Greasy Helices with a Polar Rim: Designing a Small Binder for a Bacterial Vitellogenin-Domain Protein

The target is a vitellogenin domain-containing protein from bacteria, and the site in question is mostly a surface of packed helices. Its middle is greasy: Phe117, Ile121, Leu124, Ile125, Ile146, Leu147, Ile150 and Phe154. Around that lie polar and charged groups, among them Lys122, Ser128, Asn139, Glu140, Arg153 and Gln157, with two small glycines, Gly143 and Gly144, close by. A binder has to cover the oily part with side chains of the right size and still satisfy the polar rim.

Target sequence: MYNYISIQPYKIQQNQYIPCQLPQGNRNYTIVDKNKVDHFVSQKEAALPYLTDILIHSNNETQIVETLHIVNSMLDNGVKGIEKMYPVLSRFNNTTSPNIQTYLAGIYRKTQVPDAFGPLIKMLIQNSIRPQTSNFDPNEEIGGAILSYISDRFKNQPQK

The starting binder is a 74-residue helical miniprotein that meets the target mainly through its first and fourth helices.

Starting binder: NNIVSALKYLFSMFMKRNGYPPEKEREFLKKFRSFAKSATDEESIVESLKELKKKLDDEELKQFLELLIEALED

The predicted pose of the binder on its target:
């Protein structure tokens, strides 16, 4: 396996986040089967307790990343209620894993949970030394999420 | 300084995405570094951002700094 956690564009959604490319720096990622993603997407909100239970109890980075990827894909397909997972997702706000950070930032960008804005900035600060252990830069996703929150705040300004 | 480097990265992303020419980006980052030279923690960074905001004429950058300050003071 090279495992590639997402069968790379499980679906290209016109207005939605496209999952991150293959992770690097941890070569044992599990590829998330398209059928598995489609299964969770089809279950919609009913799958959330199961995925939440995994995030509460797992200490396995591959399993955590797989689960966060599935949640991102569910958001891309319009599944509701994921913002309610924030208390569990926030367990990972202080992670040093670039892959967890990347998928977590994607979830925060898409859900716009207000409480995640400060944590996103702190994650960026935590990663101020460039993460040279992978082919991707989690600060690109974290920064994008921060800017998405800022753009949303600009829309709520009466002028400018 | 890790905080300064992180914020510099974020400012660069913001300015590129909003169409600022490279010269304006370079000028702003130079100002930021000057104001944040001795910042070592979140509180001193917030003070540096407030001082920087006072010296800017660009309303979009001032708005961006204001939101960032609010988030860090939270």
């Amino acid at each position: 396996m090279y495992n590639y956690i997402s069968i790379q564009p499980y679906k290209i959604q016109q207005n939605q986040y496209i999952p991150c490319q293959l992770p690097q720096g941890n070569r044992n990622y599990t590829i998330v089967d398209k059928n598995k993603v489609d299964h969770f997407v089809s279950q919609k909100e009913a799958a959330l307790p199961y995925l939440t239970d995994i995030l509460i109890h797992s200490n396995n980075e591959t399993q955590i990343v797989e689960t966060l990827h599935i949640v991102n894909s569910m958001l891309d397909n319009g599944v509701k209620g994921i913002e309610k997972m924030y208390p569990v997702l926030s367990r990972f706000n202080n992670t040093t894993s670039p892959n967890i950070q990347t998928y977590l930032a994607g979830i925060y960008r898409k859900t716009q949970v207000p409480d995640a804005f400060g944590p996103l900035i702190k994650m960026l600060i935590q990663n101020s030394i460039r993460p040279q252990t992978s082919n991707f830069d989690p600060n690109e996703e974290i920064g994008g999420a921060i800017l998405s929150y800022i753009s949303d705040r600009f829309k709520n300004q009466p002028q400018k | 300084n890790n905080i300064v480097s992180a914020l510099k990265y974020l400012f660069s992303m913001f300015m590129k995405r909003n169409g600022y020419p490279p010269e304006k980006e370079r000028e702003f980052l130079k100002k930021f570094r000057s104001f944040a030279k001795s910042a070592t923690d979140e509180e001193s960074i917030v003070e540096s951002l407030k001082e920087l905001k006072k010296k800017l004429d660009d309303e979009e950058l001032k708005q961006f700094l204001e939101l960032l300050i609010e988030a860090l003071e939270d």

Every structure and every outcome below is computed, from models and their interface scores; nothing here was measured at the bench.

What happens if a tyrosine near the polar rim becomes a larger aromatic? The mutation is p.Tyr9Trp, in the binder's helix 1, where Tyr9 rests against the target's Asn139. The new version is predicted to bind more tightly, and it becomes the template. Trp9 now lies against the target's Glu140 and Gly143, and the likely reason is its broader aromatic surface.

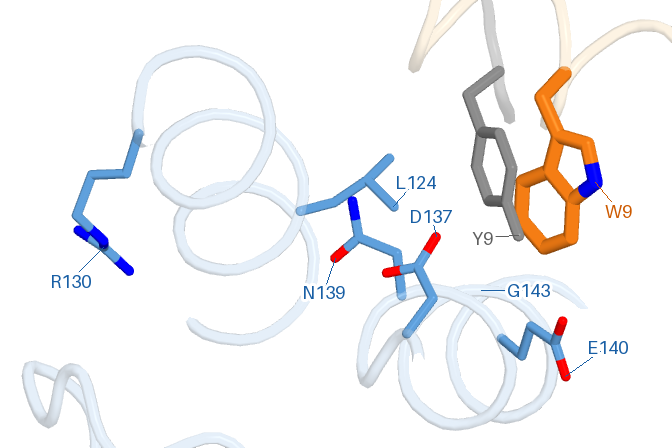
p.Tyr9Trp, with the old side chain in gray, the new one in orange and the target's residues, including Asn139, Glu140 and Gly143, in blue. Throughout, dashed lines are the polar contacts of just the one model drawn; a bond that most other predictions lack is treated as absent in the text.

Can helix 1 take a longer amide at one end and an aromatic further along? This step pairs p.Asn2Gln with p.Met13Tyr. Asn2 hydrogen-bonds through its side chain to the backbone of the target's Ser128, while Met13 sits on Leu147. The pair scores far below the template, which stays as it was. The model does not place either new side chain with confidence, so the contacts can't say which mutation does the harm.

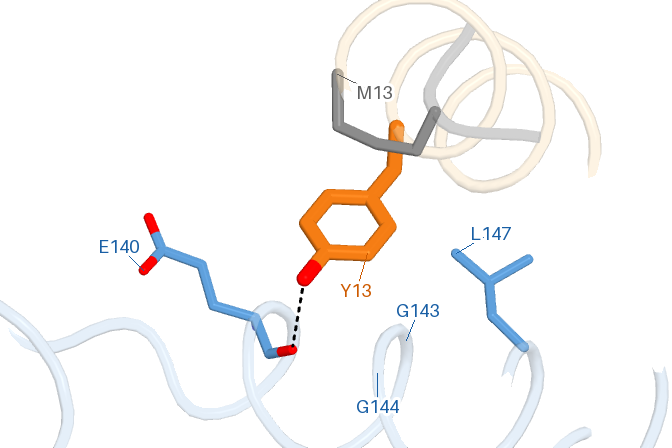
p.Met13Tyr beside the target's Glu140, Gly143, Gly144 and Leu147.

Would a bigger greasy side chain fill more space at the far end of helix 4? In p.Ala71Leu, the small Ala71 starts out against the target's Phe117 and Ile121. The change is predicted to bind far more weakly and is dropped. Leu71 touches Gly118 and Ile121, but the whole binder shifts and contacts made by Trp9, Glu60 and Leu72 are lost. Leucine is probably too large for this spot.

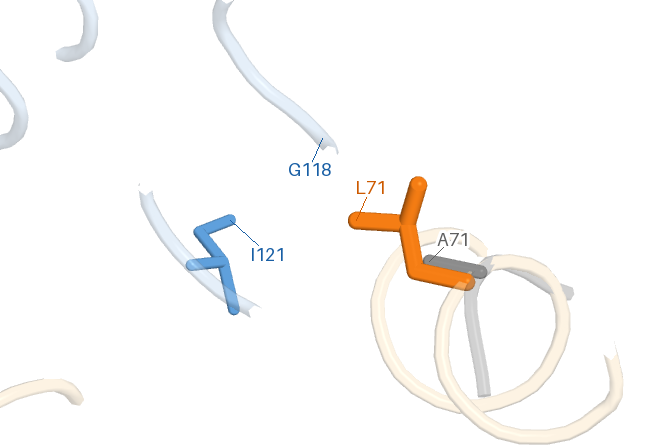
p.Ala71Leu near the target's Gly118 and Ile121, with the old binder laid onto the new pose.

Does Met13 need to be a methionine? Here p.Met13Leu is tried alone, swapping one greasy side chain for another of similar size over the target's Leu147. The result is level with the template, so the methionine is kept. Leu13 makes the same contact, which fits the idea that this position mainly asks for a medium-sized hydrophobic group.

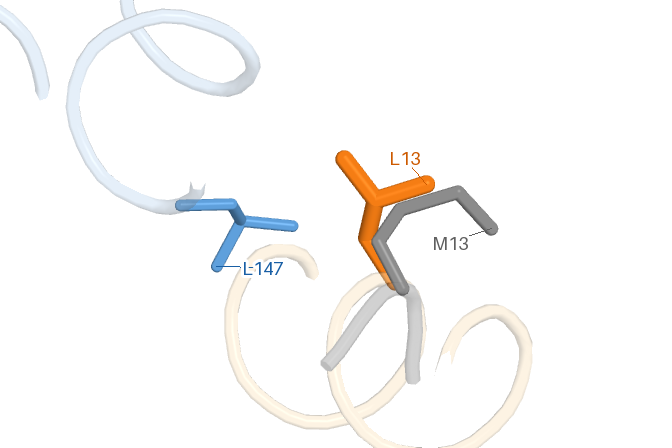
p.Met13Leu against the target's Leu147.

What if a polar contact in helix 4 is exchanged for an aromatic one? This step combines p.Gln63Phe with p.Lys8Ala. Gln63 packs on the target's Phe154 and hydrogen-bonds to Gln157; Lys8 has no steady contact with the target. Together they are predicted to bind more tightly, and both are carried forward. Phe63 covers Arg153, Phe154 and Gln157, while Ala8 still touches nothing. The added aromatic surface may outweigh the lost hydrogen bond, though the two mutations were not separated.

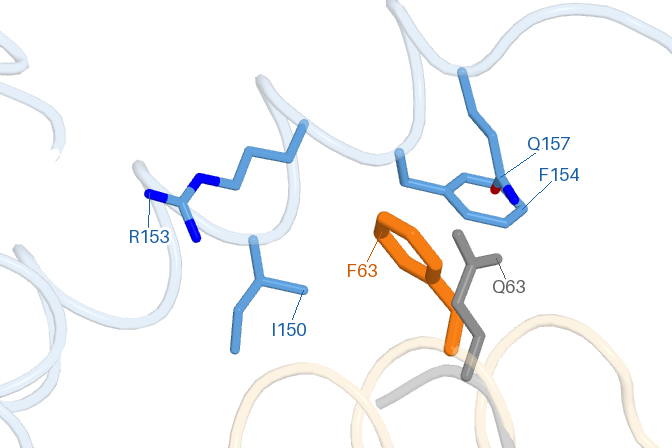
p.Gln63Phe among the target's Ile150, Arg153, Phe154 and Gln157.

Could the start of helix 1 be greasier, and its aromatic Phe14 smaller? The mutations are p.Asn2Leu and p.Phe14Val. Asn2 bonds to the backbone of the target's Ser128 and also lies on Ile129; Phe14 covers Leu147 and Ile150. This pair scores below the template and is set aside. Leu2 keeps the packing but not the hydrogen bond, and Val14 reaches only Ile150. Either loss could explain the drop.

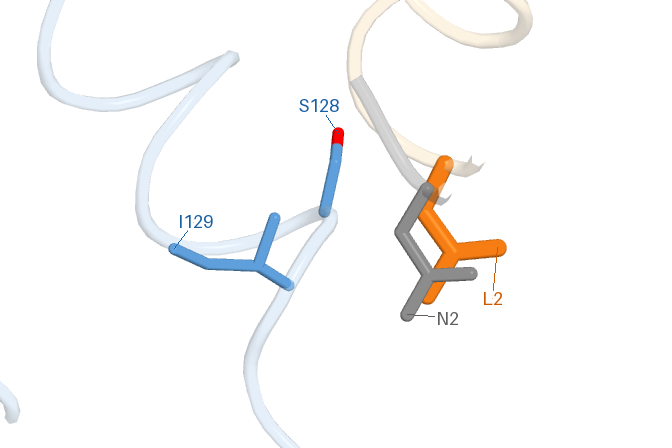
p.Asn2Leu next to the target's Ser128 and Ile129.

Do charges that point away from the target matter? In p.Lys53Arg plus p.Glu66Gln, the first position is in helix 3 and the second in helix 4, and neither old side chain has a steady contact with the target. The prediction hardly moves, and the template is unchanged. The new residues make no steady contact either, so a neutral result is no surprise.

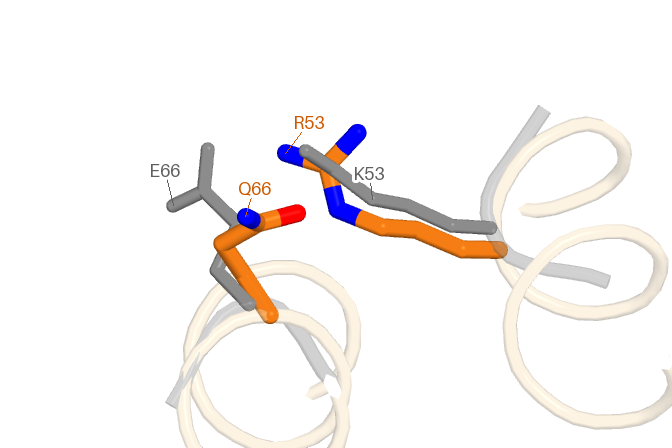
p.Lys53Arg and p.Glu66Gln, with no target residue close enough to be drawn.

How much does the middle of helix 1 depend on being greasy? The test is p.Leu10Asp. Leu10 sits among the target's Leu124, Ile146 and Leu147. With aspartate there, the design is predicted to bind far more weakly, and the mutation is rejected. Asp10 touches only Gly143. A negative charge has little to gain in such an oily setting, and the leucine's packing is gone.

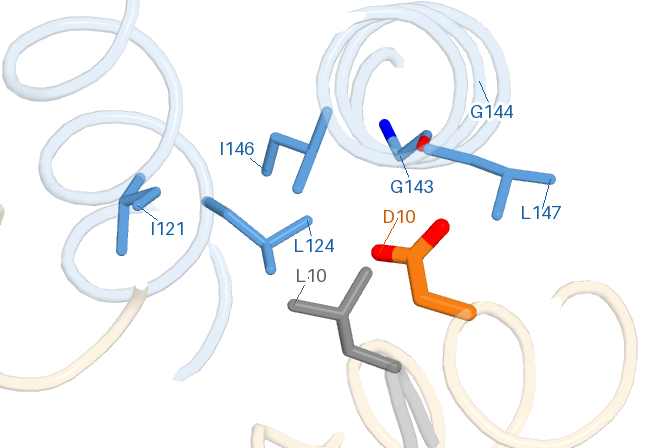
p.Leu10Asp near the target's Leu124, Gly143, Ile146 and Leu147.

What if one aromatic is added to helix 1 while another is trimmed? This step joins p.Ile3Tyr, at a residue resting on the target's Ile125, with p.Phe14Ile, at the aromatic covering Leu147 and Ile150. The combination falls below the template and goes no further. Tyr3 reaches both Ile125 and Ile129, but Ile14 keeps only Ile150. The smaller side chain at position 14 is a plausible cause, and it gave up the same contact as valine did, yet neither test isolates it.

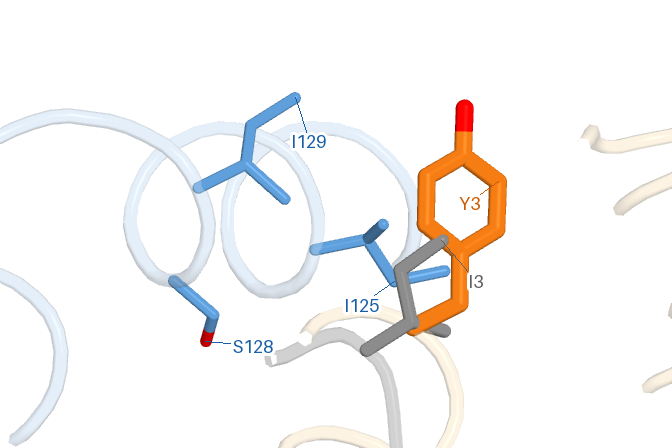
p.Ile3Tyr beside the target's Ile125, Ser128 and Ile129.

Does Ala71 tolerate leucine now that the template carries Phe63 and Ala8? The same p.Ala71Leu is tried again, with Ala71 lying against the target's Phe117. Once more it is predicted to bind far more weakly, and alanine stays. This time the model gives no reliable placement for Leu71. The repeat strengthens the suspicion that there is little room here.

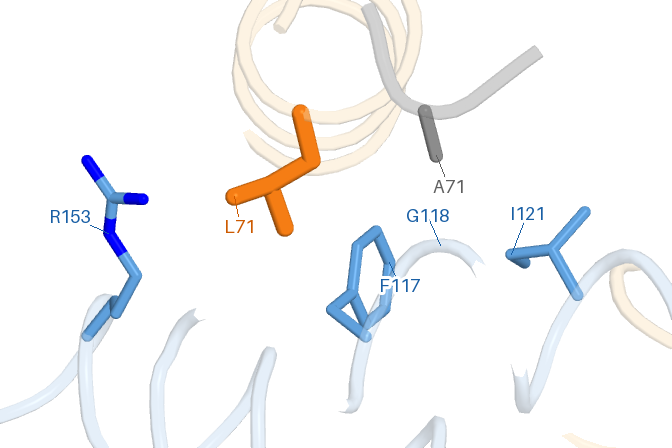
p.Ala71Leu around the target's Phe117, Gly118, Ile121 and Arg153.

Can the first turn of helix 1 keep its polar contact with a ring, while helix 4 sheds a charge? The mutations are p.Asn2His and p.Glu60Leu. Asn2 bonds to the backbone of the target's Ser128 and packs on Ile129; Glu60 leans on Phe154. The pair scores above the template and replaces it. His2 keeps the side-chain hydrogen bond and the packing, and its own backbone bonds to Ser128 as well. Leu60 still lies on Phe154, where a greasy group should suit better than a charged one. How the gain divides between them is unknown.

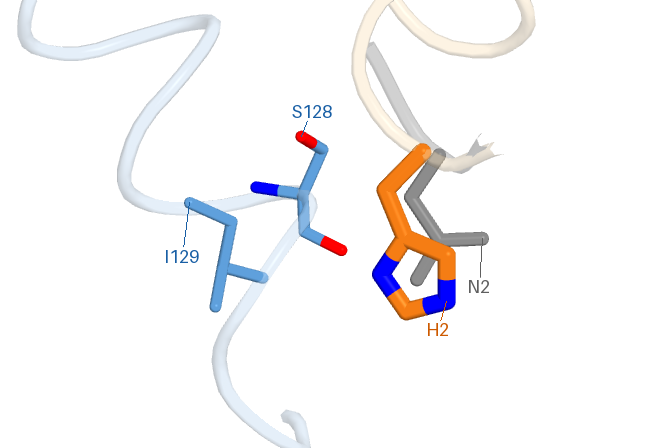
p.Asn2His with the target's Ser128 and Ile129.

Is a slimmer residue at position 10 acceptable if position 71 turns aromatic? This step tries p.Leu10Val with p.Ala71Tyr. Leu10 now touches the target's Leu124, Gly143, Ile146 and Leu147, and Ala71 touches Phe117. The outcome is a large predicted loss, so neither is kept. Val10 holds on to Leu124 alone, and Tyr71 lies on Phe117 and Gly118. The shorter side chain at 10 and the bulky one at 71 are both suspects.

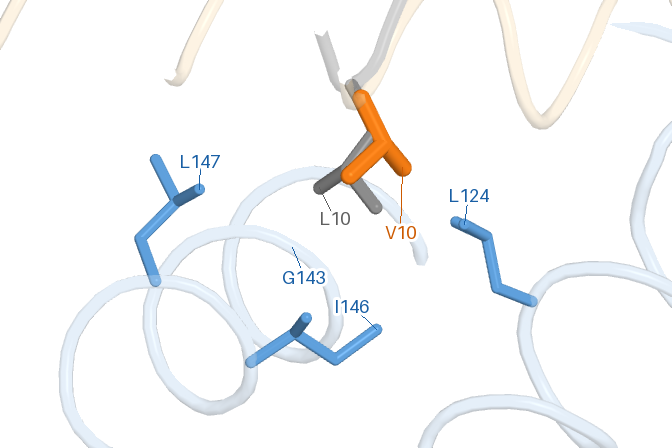
p.Leu10Val facing the target's Leu124, Gly143, Ile146 and Leu147.

Does position 63 need an aromatic, or just something greasy? p.Phe63Ile answers that on its own, replacing a ring that covers the target's Arg153, Phe154 and Gln157. The variant is predicted to bind far more weakly, and Phe63 remains. Ile63 touches only Phe154, so the reach of the flat ring is probably what counts.

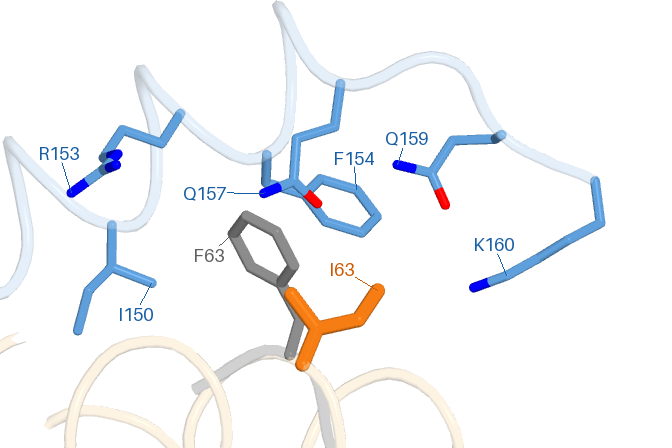
p.Phe63Ile near the target's Ile150, Arg153, Phe154 and Gln157.

Can flexible or branched side chains stand in for two central ones? Here p.Leu10Met is combined with p.Phe64Leu. Leu10 has the same four neighbors as before, and Phe64, in helix 4, packs on the target's Ile150. The design drops far below the template and is discarded. Met10 keeps only Ile146, Leu64 still meets Ile150, and the binder shifts, losing the His2 backbone bond to Ser128. The two mutations can't be told apart.

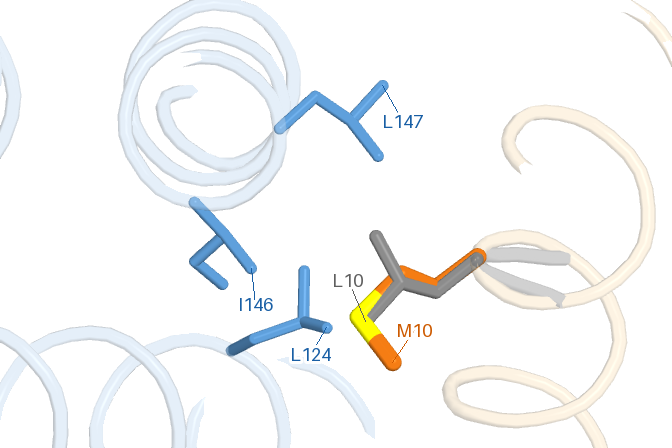
p.Leu10Met by the target's Leu124, Ile146 and Leu147, with the old binder laid onto the new pose.

Is the salt bridge from helix 3 worth having? p.Glu42Leu removes it: Glu42 pairs with the target's Lys122. The score stays about where it was, and the template keeps its glutamate. Leu42 makes only slight contact with Ile125, and His2 loses touch with Ser128. The charge pair seems to contribute little overall, perhaps because water also satisfies both charges.

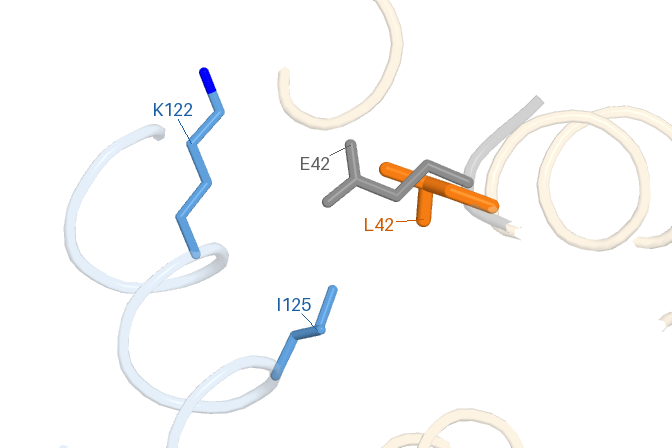
p.Glu42Leu near the target's Lys122 and Ile125.

What about a larger, aromatic residue at that same place? This step pairs p.Glu42Tyr with p.Leu67Met. Glu42 again holds Lys122, and Leu67, in helix 4, packs on the target's Phe117, Ile150 and Arg153. Together they are predicted to bind more tightly, and both enter the template. Tyr42 packs on Ile125, and Met67 keeps all of leucine's neighbors. Tyrosine's greater reach may help where leucine's did not, but methionine could share the credit.

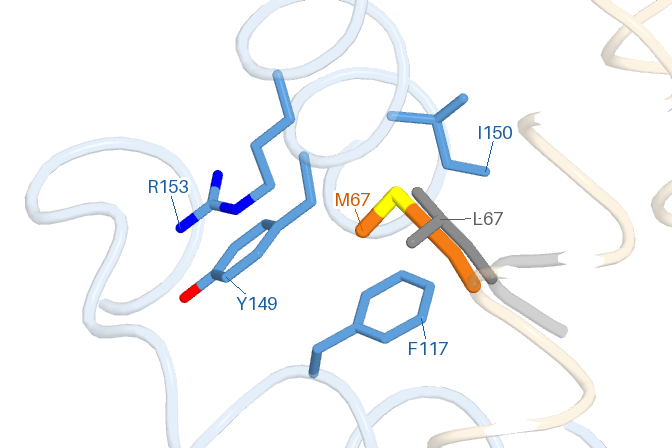
p.Leu67Met among the target's Phe117, Tyr149, Ile150 and Arg153.

Would an aromatic also serve at position 68, in helix 4? In p.Leu68Tyr, the old leucine lies on the target's Ile121. The mutation is predicted to bind far more weakly and is turned down. Tyr68 actually touches more of the target, namely Phe117, Ile121 and Ile146, so the contacts alone don't explain the result. Crowding by the larger side chain is one possibility.

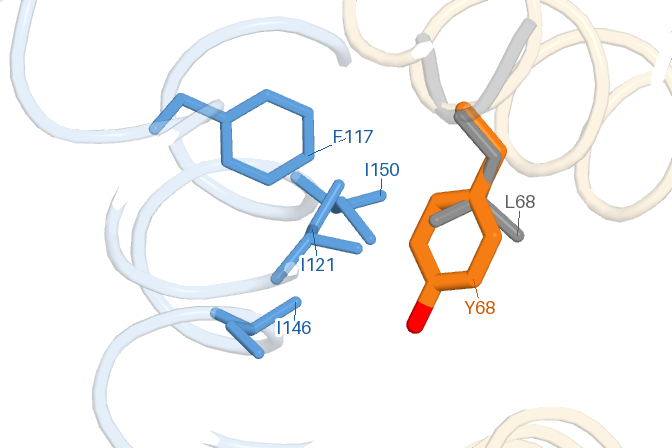
p.Leu68Tyr beside the target's Phe117, Ile121, Ile146 and Ile150.

And a smaller residue there? p.Leu68Val trims the same leucine over Ile121. It comes out even with the template, and the leucine stays. Val68 only grazes Phe117 and Ile121, while the neighboring Ala71 picks up a contact with Ile121, which may make up for the difference.

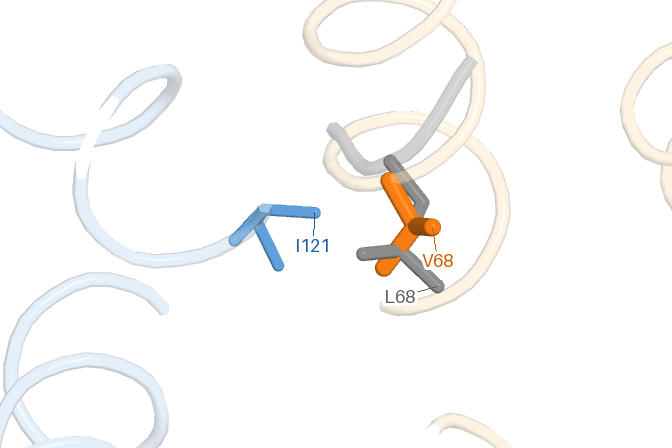
p.Leu68Val near the target's Ile121.

Can the ends of the two main helices be simplified? The mutations are p.Arg17Pro and p.Leu72Ala. Arg17 lies along the target's Leu147, and Leu72 packs on Ile121. The pair is predicted to bind far more weakly, leaving the template intact. Neither new residue has a steady contact with the target. Loss of packing at both places is the simplest reading, and proline may also disturb the helix; their shares are unknown.

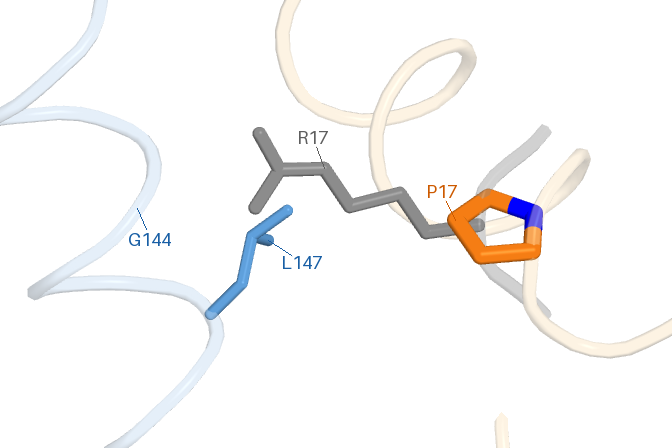
p.Arg17Pro near the target's Gly144 and Leu147.

The best design is therefore the template carrying p.Asn2His, p.Lys8Ala, p.Tyr9Trp, p.Glu42Tyr, p.Glu60Leu, p.Gln63Phe and p.Leu67Met. It is predicted to bind much more tightly than the starting binder, with a confidently modelled interface.

Final binder: NHIVSALAWLFSMFMKRNGYPPEKEREFLKKFRSFAKSATDYESIVESLKELKKKLDDELLKFFLEMLIEALED

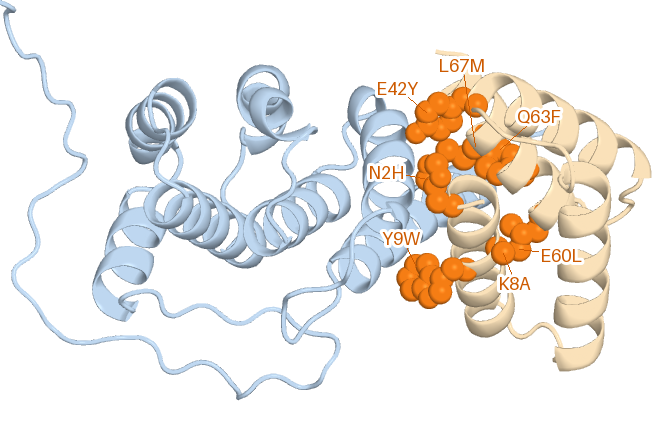
The whole final complex, with the target in pale blue, the binder in pale orange and the side chains that differ from the start as orange spheres.

What does this target want from a binder? The predictions favor a greasy core with aromatics placed around it. At position 10, leucine is the one to keep: aspartate alone is costly, and valine and methionine each appear in poor pairs. Position 63 favors phenylalanine, clearly over isoleucine, to cover Arg153, Phe154 and Gln157. Position 9 favors tryptophan near Asn139 and Glu140. Phenylalanine looks best at 14, since both pairs that shrink it do worse, though neither proves the point.

Fit matters as much as greasiness. Position 71 favors alanine over leucine, and tyrosine fares badly there in a pair. Position 68 accepts leucine or valine but not tyrosine, and 13 accepts methionine or leucine, with tyrosine doubtful. At position 2, a side chain that can hydrogen-bond to the backbone of Ser128 while packing on Ile129 appears useful, and histidine does both in the best design. Tyrosine at 42, leucine at 60 and methionine at 67 are reasonable choices, but each arrived with a partner. What to avoid is charge in the oily center, bulk at 71 and 68, and, more tentatively, cutting back Arg17 and Leu72 at the helix ends.